The surface we are looking at lies mostly on the helices of a plasmid stabilization protein from Sphingomonadales. It is a patch of leucine, isoleucine and phenylalanine side chains, with arginine, lysine and glutamine alongside, and a 94-residue minibinder covers it mainly with its strands.

Here is the target: MIEFSSGARRDLKDIFDWIAKDSPATALRIIGRLRQNIEILADFLQLGKVGRIENTFELSVSGLPYIVIYRLGFGGKPDNILIEAIVHTSRKYPSVE

And here is the starting binder: DDAFLKHKADGSTSPEEIAKKVVEALREKGLKLKDPKKKPVPGVDAFDVPADDPNQAVNIYMGPDDGSTFVLVTIKNGKNANALAAAIEKKLKQ

In silico complex, binder last:
Amino acid sequence: MIEFSSGARRDLKDIFDWIAKDSPATALRIIGRLRQNIEILADFLQLGKVGRIENTFELSVSGLPYIVIYRLGFGGKPDNILIEAIVHTSRKYPSVE
Amino acid sequence: DDAFLKHKADGSTSPEEIAKKVVEALREKGLKLKDPKKKPVPGVDAFDVPADDPNQAVNIYMGPDDGSTFVLVTIKNGKNANALAAAIEKKLKQ
């Protein structure tokens, strides 16, 4: 199971809105590619690298400037995946202070 | 102020039927929504869903995704975001 945190849902909306200012069709396509890459995690739980924050993993999305931050074992179920954040590669992560 | 990412169930449902199912799921969760109205967006099937509450807005965007249809639903002033997402997923599930 893959669930999105409220923060990750806001990240998706922010990404969509930013791109949609230029092209809503492009924005939809980019969001769809993010979703496709995230859904691969359902079959390959540890595809991402061990994350910079303890108990997280980081999935770099090929061809896009985004990193998906996620946790495993959400709700006590080892196959549950919680998407914590979706961050642009040009941003500092994790934020200092 | 929420965006919900959904994947359409396998391949046969028209954009209009998908929009109706999304609206039905949201109505079942208590949103007072009018019928979806198709809006012109290049390269995608898009629907505006007016709400009785002028502070609410629902938009549905659909595009091709690997032989299926990708569905994005955005909801302004939607409360209980996880419950709404689950309801939409259930309604669209194959």

Each variant makes one replacement in the binder and is compared with the template, the best design so far. All the structures and outcomes are computed predictions, judged at the interface, and none is measured.

## Variant 1

Ala3Ser, in the binder's first strand, ranks worse. The alanine rests against target Lys13, whereas serine yields no reliable model of the complex, so the contacts cannot tell us why.

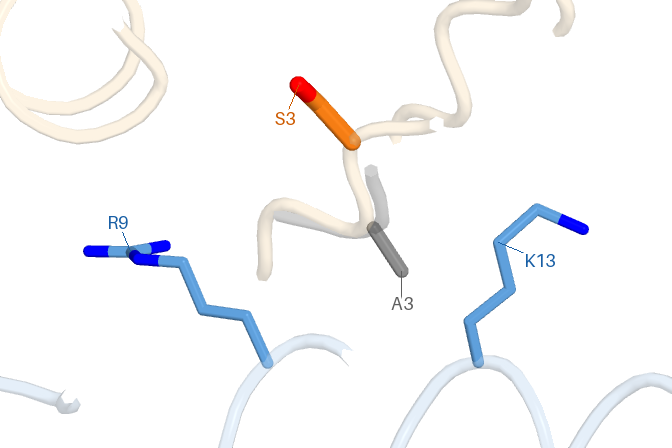
Ala3Ser overlaid on the template's pose near target Arg9 and Lys13, with the old side chain gray, the new one orange and target residues blue. Dashes in these pictures mark polar contacts in a single prediction; the discussion ignores those that don't recur across predictions.

## Variant 2

Tyr61Ile, in the third strand, is predicted to impair binding. The tyrosine lies against target Phe16 and Leu28, and with isoleucine the binder cannot be placed with confidence. Perhaps this template depends on the ring's reach.

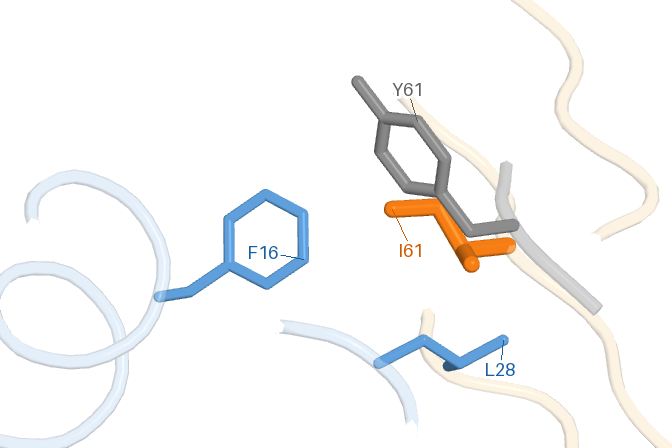
Tyr61Ile beside target Phe16 and Leu28.

## Variant 3

Asp65Leu, farther along that strand, ranks better. Aspartate hydrogen-bonds to target Gln36; leucine packs against both Gln36 and Gly32, while binder Asp66 takes over the hydrogen bond. Glycine leaves room on a helix surface, so the gain may come from covering that spot while keeping a polar partner for the glutamine. This becomes our template.

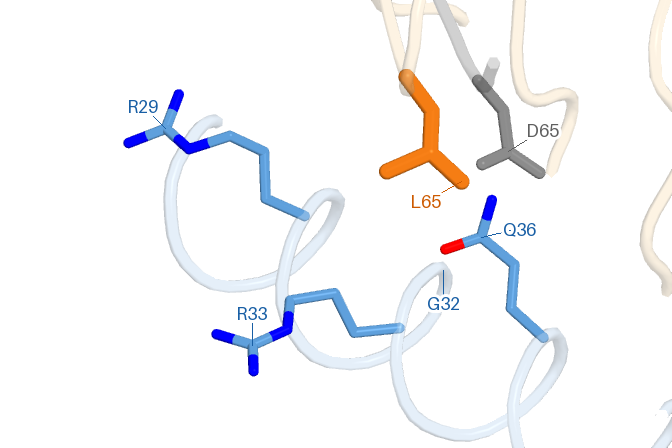
Asp65Leu with target Arg29, Gly32, Arg33 and Gln36.

## Variant 4

Val44Tyr, in a loop, is strongly disfavored by the calculation. Valine fits against target Ala25 and Leu28, and tyrosine gives no dependable arrangement of the two proteins. The ring may simply be too large for this space.

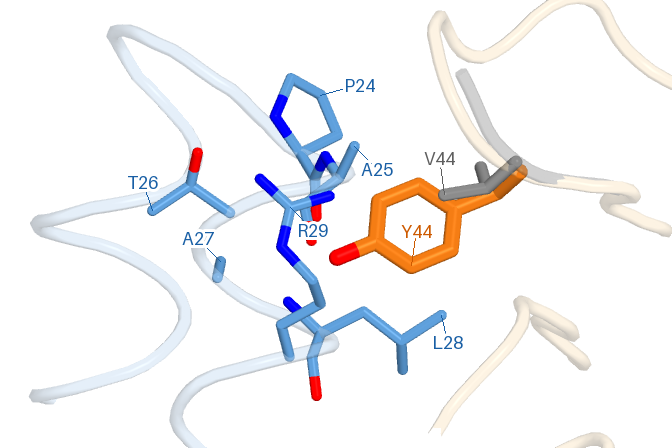
Val44Tyr overlaid on the template's pose, beside target Pro24 through Arg29.

## Variant 5

Phe70Ile, in the fourth strand, leaves predicted binding about unchanged. Phenylalanine spans target Leu28, Ile31, Gly32 and Arg35, while isoleucine reaches only Leu28 and Gly32. A smaller hydrophobic group apparently suffices, but the template keeps Phe70.

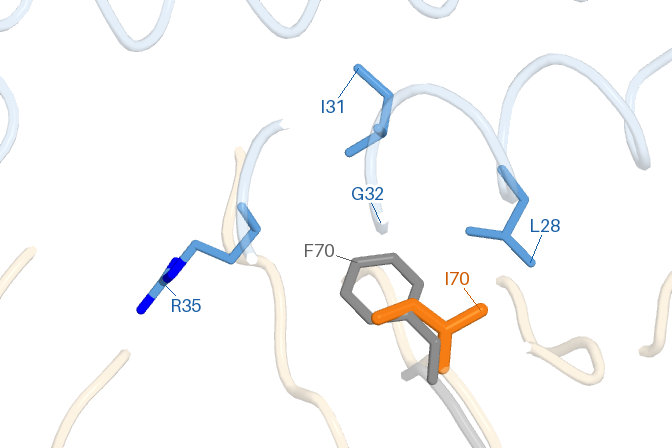
Phe70Ile facing target Leu28, Ile31, Gly32 and Arg35.

## Variant 6

Lys6Met, in the first strand, is predicted to improve binding greatly. Lysine lies against target Glu39, whereas methionine settles among the target's Phe4, Leu12, Ile31 and Arg35. A flexible, uncharged chain can plausibly enter this largely oily site, where burying a charge would be costly. The binder's own Phe4 also gains a backbone hydrogen bond to target Arg9. We carry Met6 forward.

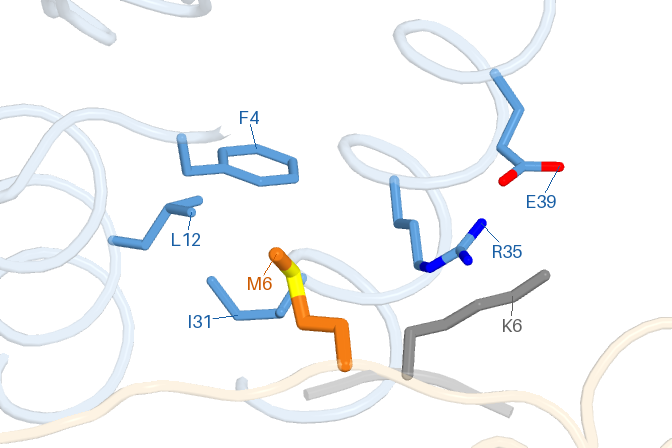
Lys6Met among target Phe4, Leu12, Ile31, Arg35 and Glu39.

## Variant 7

Phe4Tyr, on the same binder strand, ranks far worse. In this template the phenylalanine contacts target Arg9, Leu12, Lys13, Phe16 and Ile31. Tyrosine retains the backbone hydrogen bond but loses the packing against Arg9 and Ile31, suggesting that its hydroxyl fits poorly in a snug, nonpolar site.

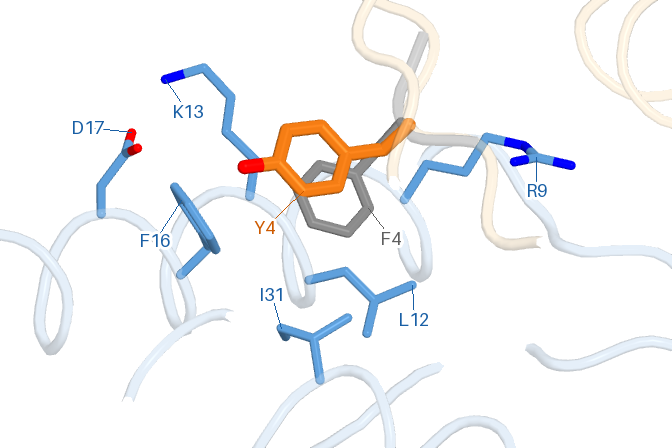
Phe4Tyr with target Arg9, Leu12, Lys13, Phe16, Asp17 and Ile31.

## Variant 8

With Phe4Ser, predicted binding is reduced. Serine adds hydrogen bonding to the backbone of target Arg9, but of the ring's packing partners it keeps only Leu12 and Lys13. Elsewhere, binder Asp2 meets target Lys13, and binder Leu5 gains contact with target Arg9 as binder Ala81 loses it. The new bonds seem not to repay the lost hydrophobic packing.

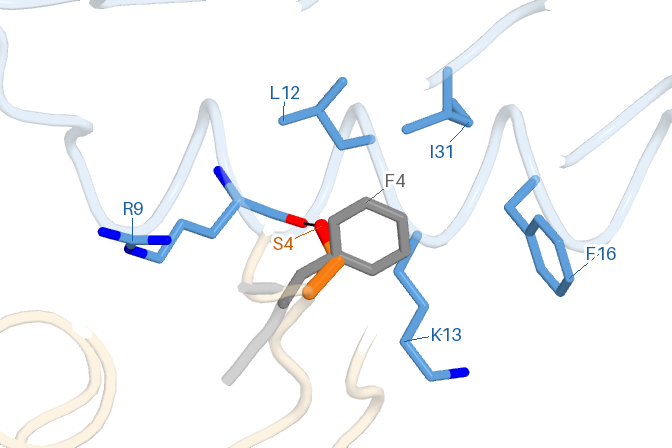
Phe4Ser with target Arg9, Leu12, Lys13, Phe16 and Ile31.

## Variant 9

Phe4Arg is heavily disfavored by the calculation. The well-packed ring is gone, and no trustworthy model of the complex emerges. A positive charge would probably sit badly among nonpolar groups flanked by target Arg9 and Lys13. The template keeps its phenylalanine.

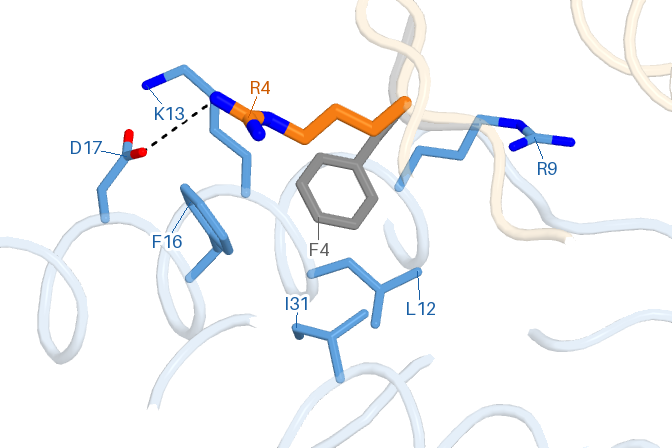
Phe4Arg with target Arg9, Leu12, Lys13, Phe16, Asp17 and Ile31.

## Variant 10

Glu89Asp, in the binder's second helix, ranks about level with the template. Neither acid makes lasting contact with the target, so chain length probably matters little here.

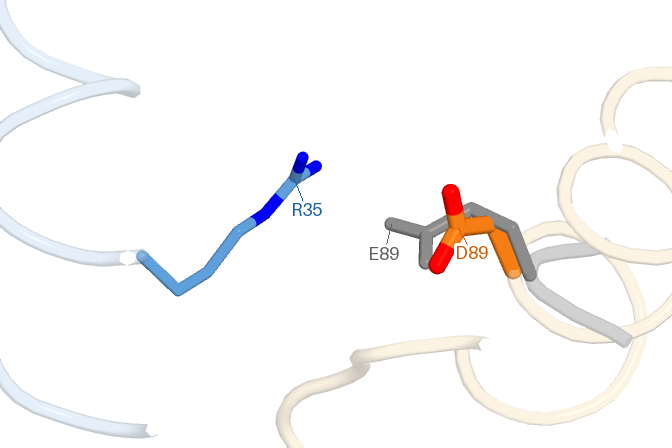
Glu89Asp shown with target Arg35.

## Variant 11

Glu89Lys leaves predicted binding essentially unchanged. The charge is reversed, yet lysine, like glutamate, finds no consistent partner on the target. Glu89 stays.

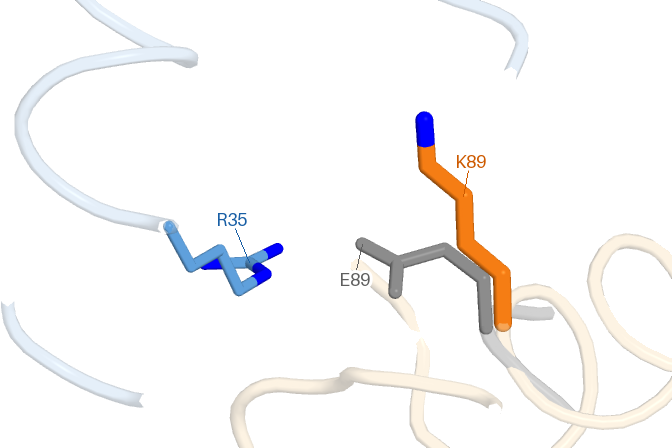
Glu89Lys shown with target Arg35.

## Variant 12

Leu72Ile, in the fourth strand, is favored by the calculation. Isoleucine keeps leucine's contacts with target Phe16 and Leu28 and adds Ile31, so branching nearer the backbone may suit this patch. Other shifts could contribute: binder Asp2 now touches target Lys13, while binder Tyr61 and Asn82 lose their packing against target Leu28 and Glu3, respectively. Ile72 joins the template.

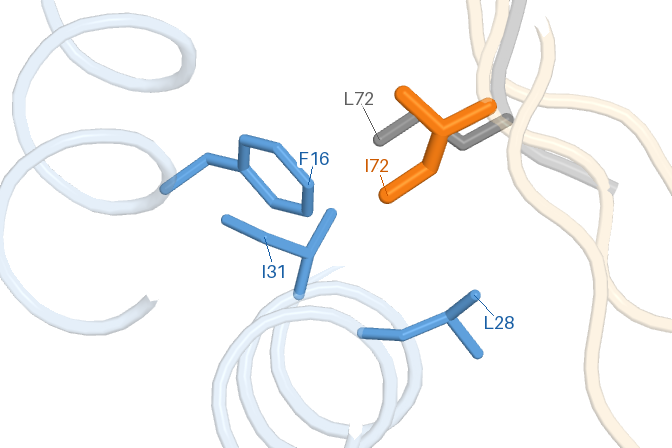
Leu72Ile against target Phe16, Leu28 and Ile31.

## Variant 13

Tyr61Val ranks about the same and is not kept. Tyrosine now leans only on target Phe16, and valine just grazes Phe16 and Leu28. Binder Thr74 picks up target Lys13, while binder Val44 lets go of target Leu28. Recall that isoleucine here ranked worse in the starting design; the replacements adopted since may have made the ring less important.

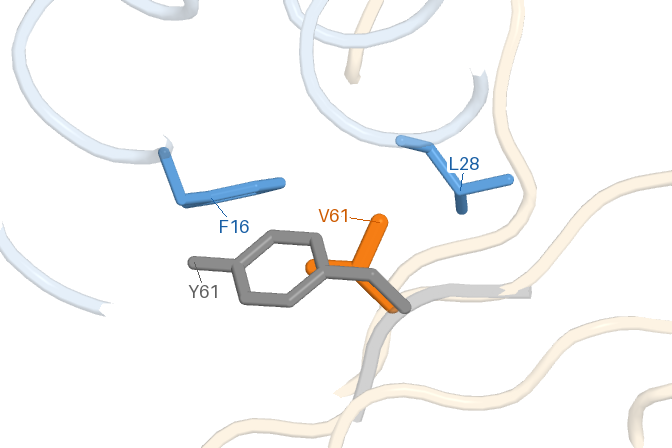
Tyr61Val beside target Phe16 and Leu28.

## Variant 14

Phe4Tyr, now on the template carrying Ile72, is again predicted to impair binding severely. This time tyrosine preserves the packing against target Arg9, but it still loses Ile31. Binder Asp2 also parts from target Lys13, and binder Asn82 regains target Glu3. Both tyrosine variants therefore hint that the ring's fit against target Ile31 matters.

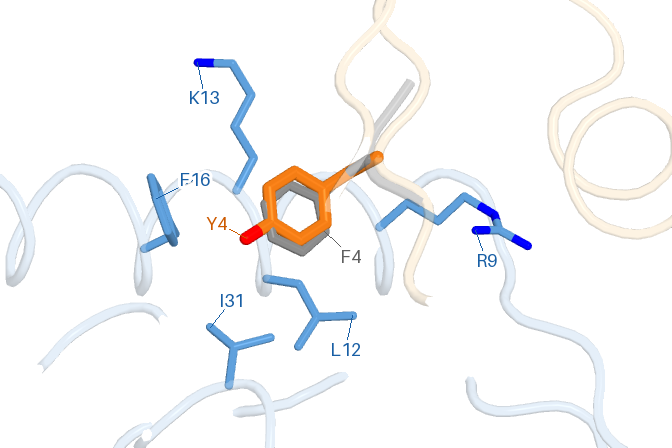
Phe4Tyr with target Arg9, Leu12, Lys13, Phe16 and Ile31.

## Variant 15

Leu65Tyr makes little difference to predicted binding. Leucine at this stage touches only target Gln36. Tyrosine covers target Gly32, Arg33 and Gln36, and hydrogen-bonds to Gln36 and the Gly32 backbone. However, binder Asp66 loses its own bond to that glutamine, which may offset the additions. We keep leucine.

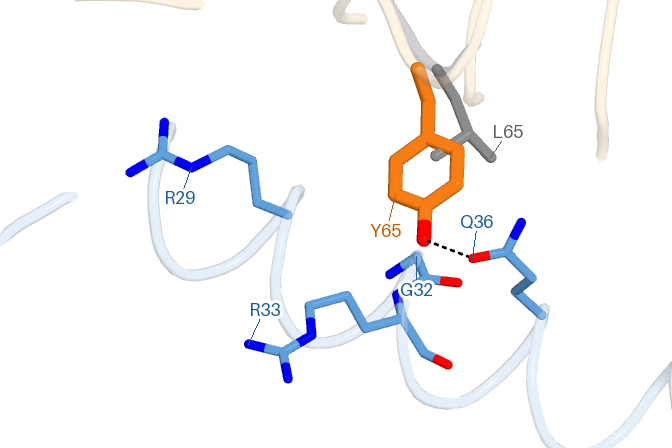
Leu65Tyr with target Arg29, Gly32, Arg33 and Gln36.

## Variant 16

Met6Glu ranks worse. Glutamate still meets target Ile31 and Arg35, and its backbone hydrogen-bonds to that arginine, but methionine's contacts with target Phe4 and Leu12 disappear. Elsewhere, binder Asn82 touches target Glu3 again. As with lysine, a charged tip seems ill suited to the nonpolar part of this site.

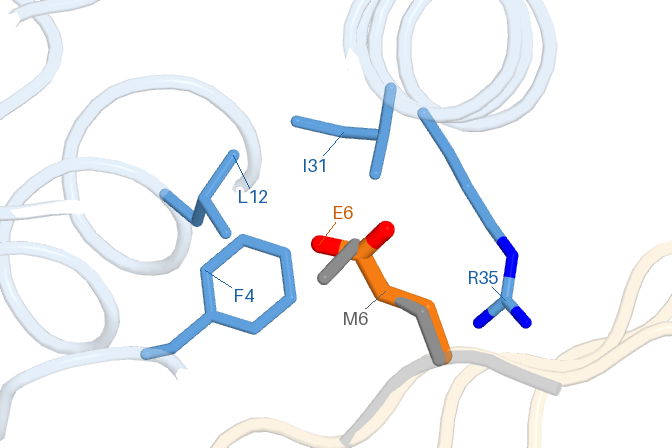
Met6Glu among target Phe4, Leu12, Ile31 and Arg35.

## Variant 17

Pro42Lys, in a loop, is neither favored nor disfavored to any real degree. Both side chains merely brush target Pro24 and Ala25, so there is probably little to gain or lose. Proline stays.

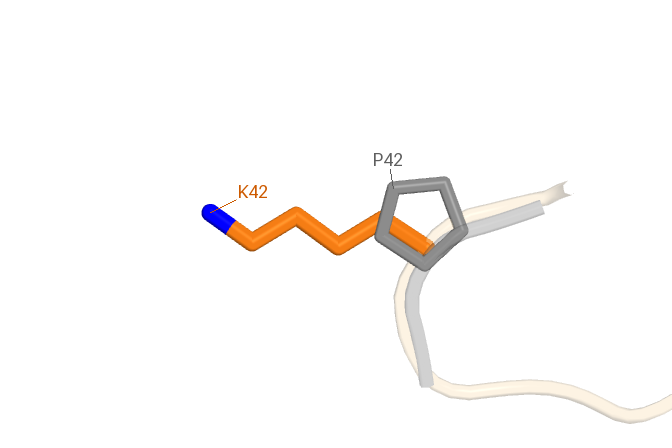
Pro42Lys, with no target residue near enough to be drawn.

## The design and its target

The best design overall combines Asp65Leu, Lys6Met and Leu72Ile. It ranks far better than the starting binder, and its interface is predicted with confidence.

Here is its sequence: DDAFLMHKADGSTSPEEIAKKVVEALREKGLKLKDPKKKPVPGVDAFDVPADDPNQAVNIYMGPLDGSTFVIVTIKNGKNANALAAAIEKKLKQ

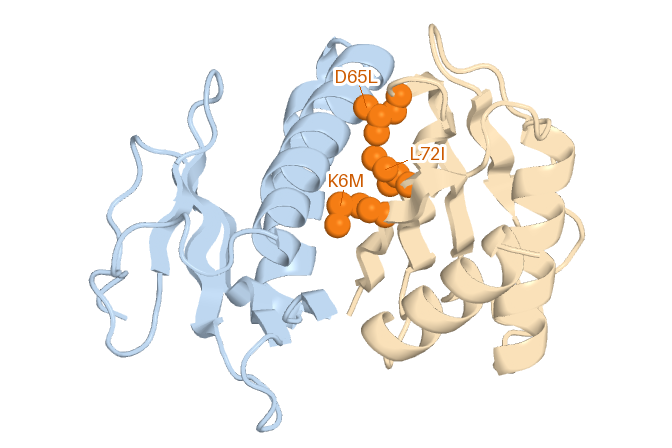
The whole final complex, with the target pale blue, the binder pale orange and the side chains that differ from the start as orange spheres.

So what does this target want from a binder? Above all, the predictions favor well-fitted nonpolar side chains over target Leu12, Phe16, Leu28 and Ile31. That means phenylalanine at binder position 4, methionine at 6 and isoleucine rather than leucine at 72, with either phenylalanine or isoleucine at 70. At binder position 65, leucine is preferred to aspartate, and tyrosine does about as well as leucine.

Around that core, the model places binder Val41 and Val44 against target Pro24. Polar groups complete the rim: binder Asp2 forms a salt bridge with target Lys13, binder Asp66 hydrogen-bonds to target Gln36, and binder Asn82 bonds to target Arg9 and the backbone of target Phe4. No variant tests these polar residues directly.

The predictions argue against a hydroxyl or a positive charge at binder position 4, a charge of either sign at 6, and a bulky ring at 44. In the starting design they also disfavor serine at 3 and isoleucine at 61, although valine at 61 is tolerated later. At positions 42 and 89, which scarcely engage the target, the replacements tried leave predicted binding about where it was.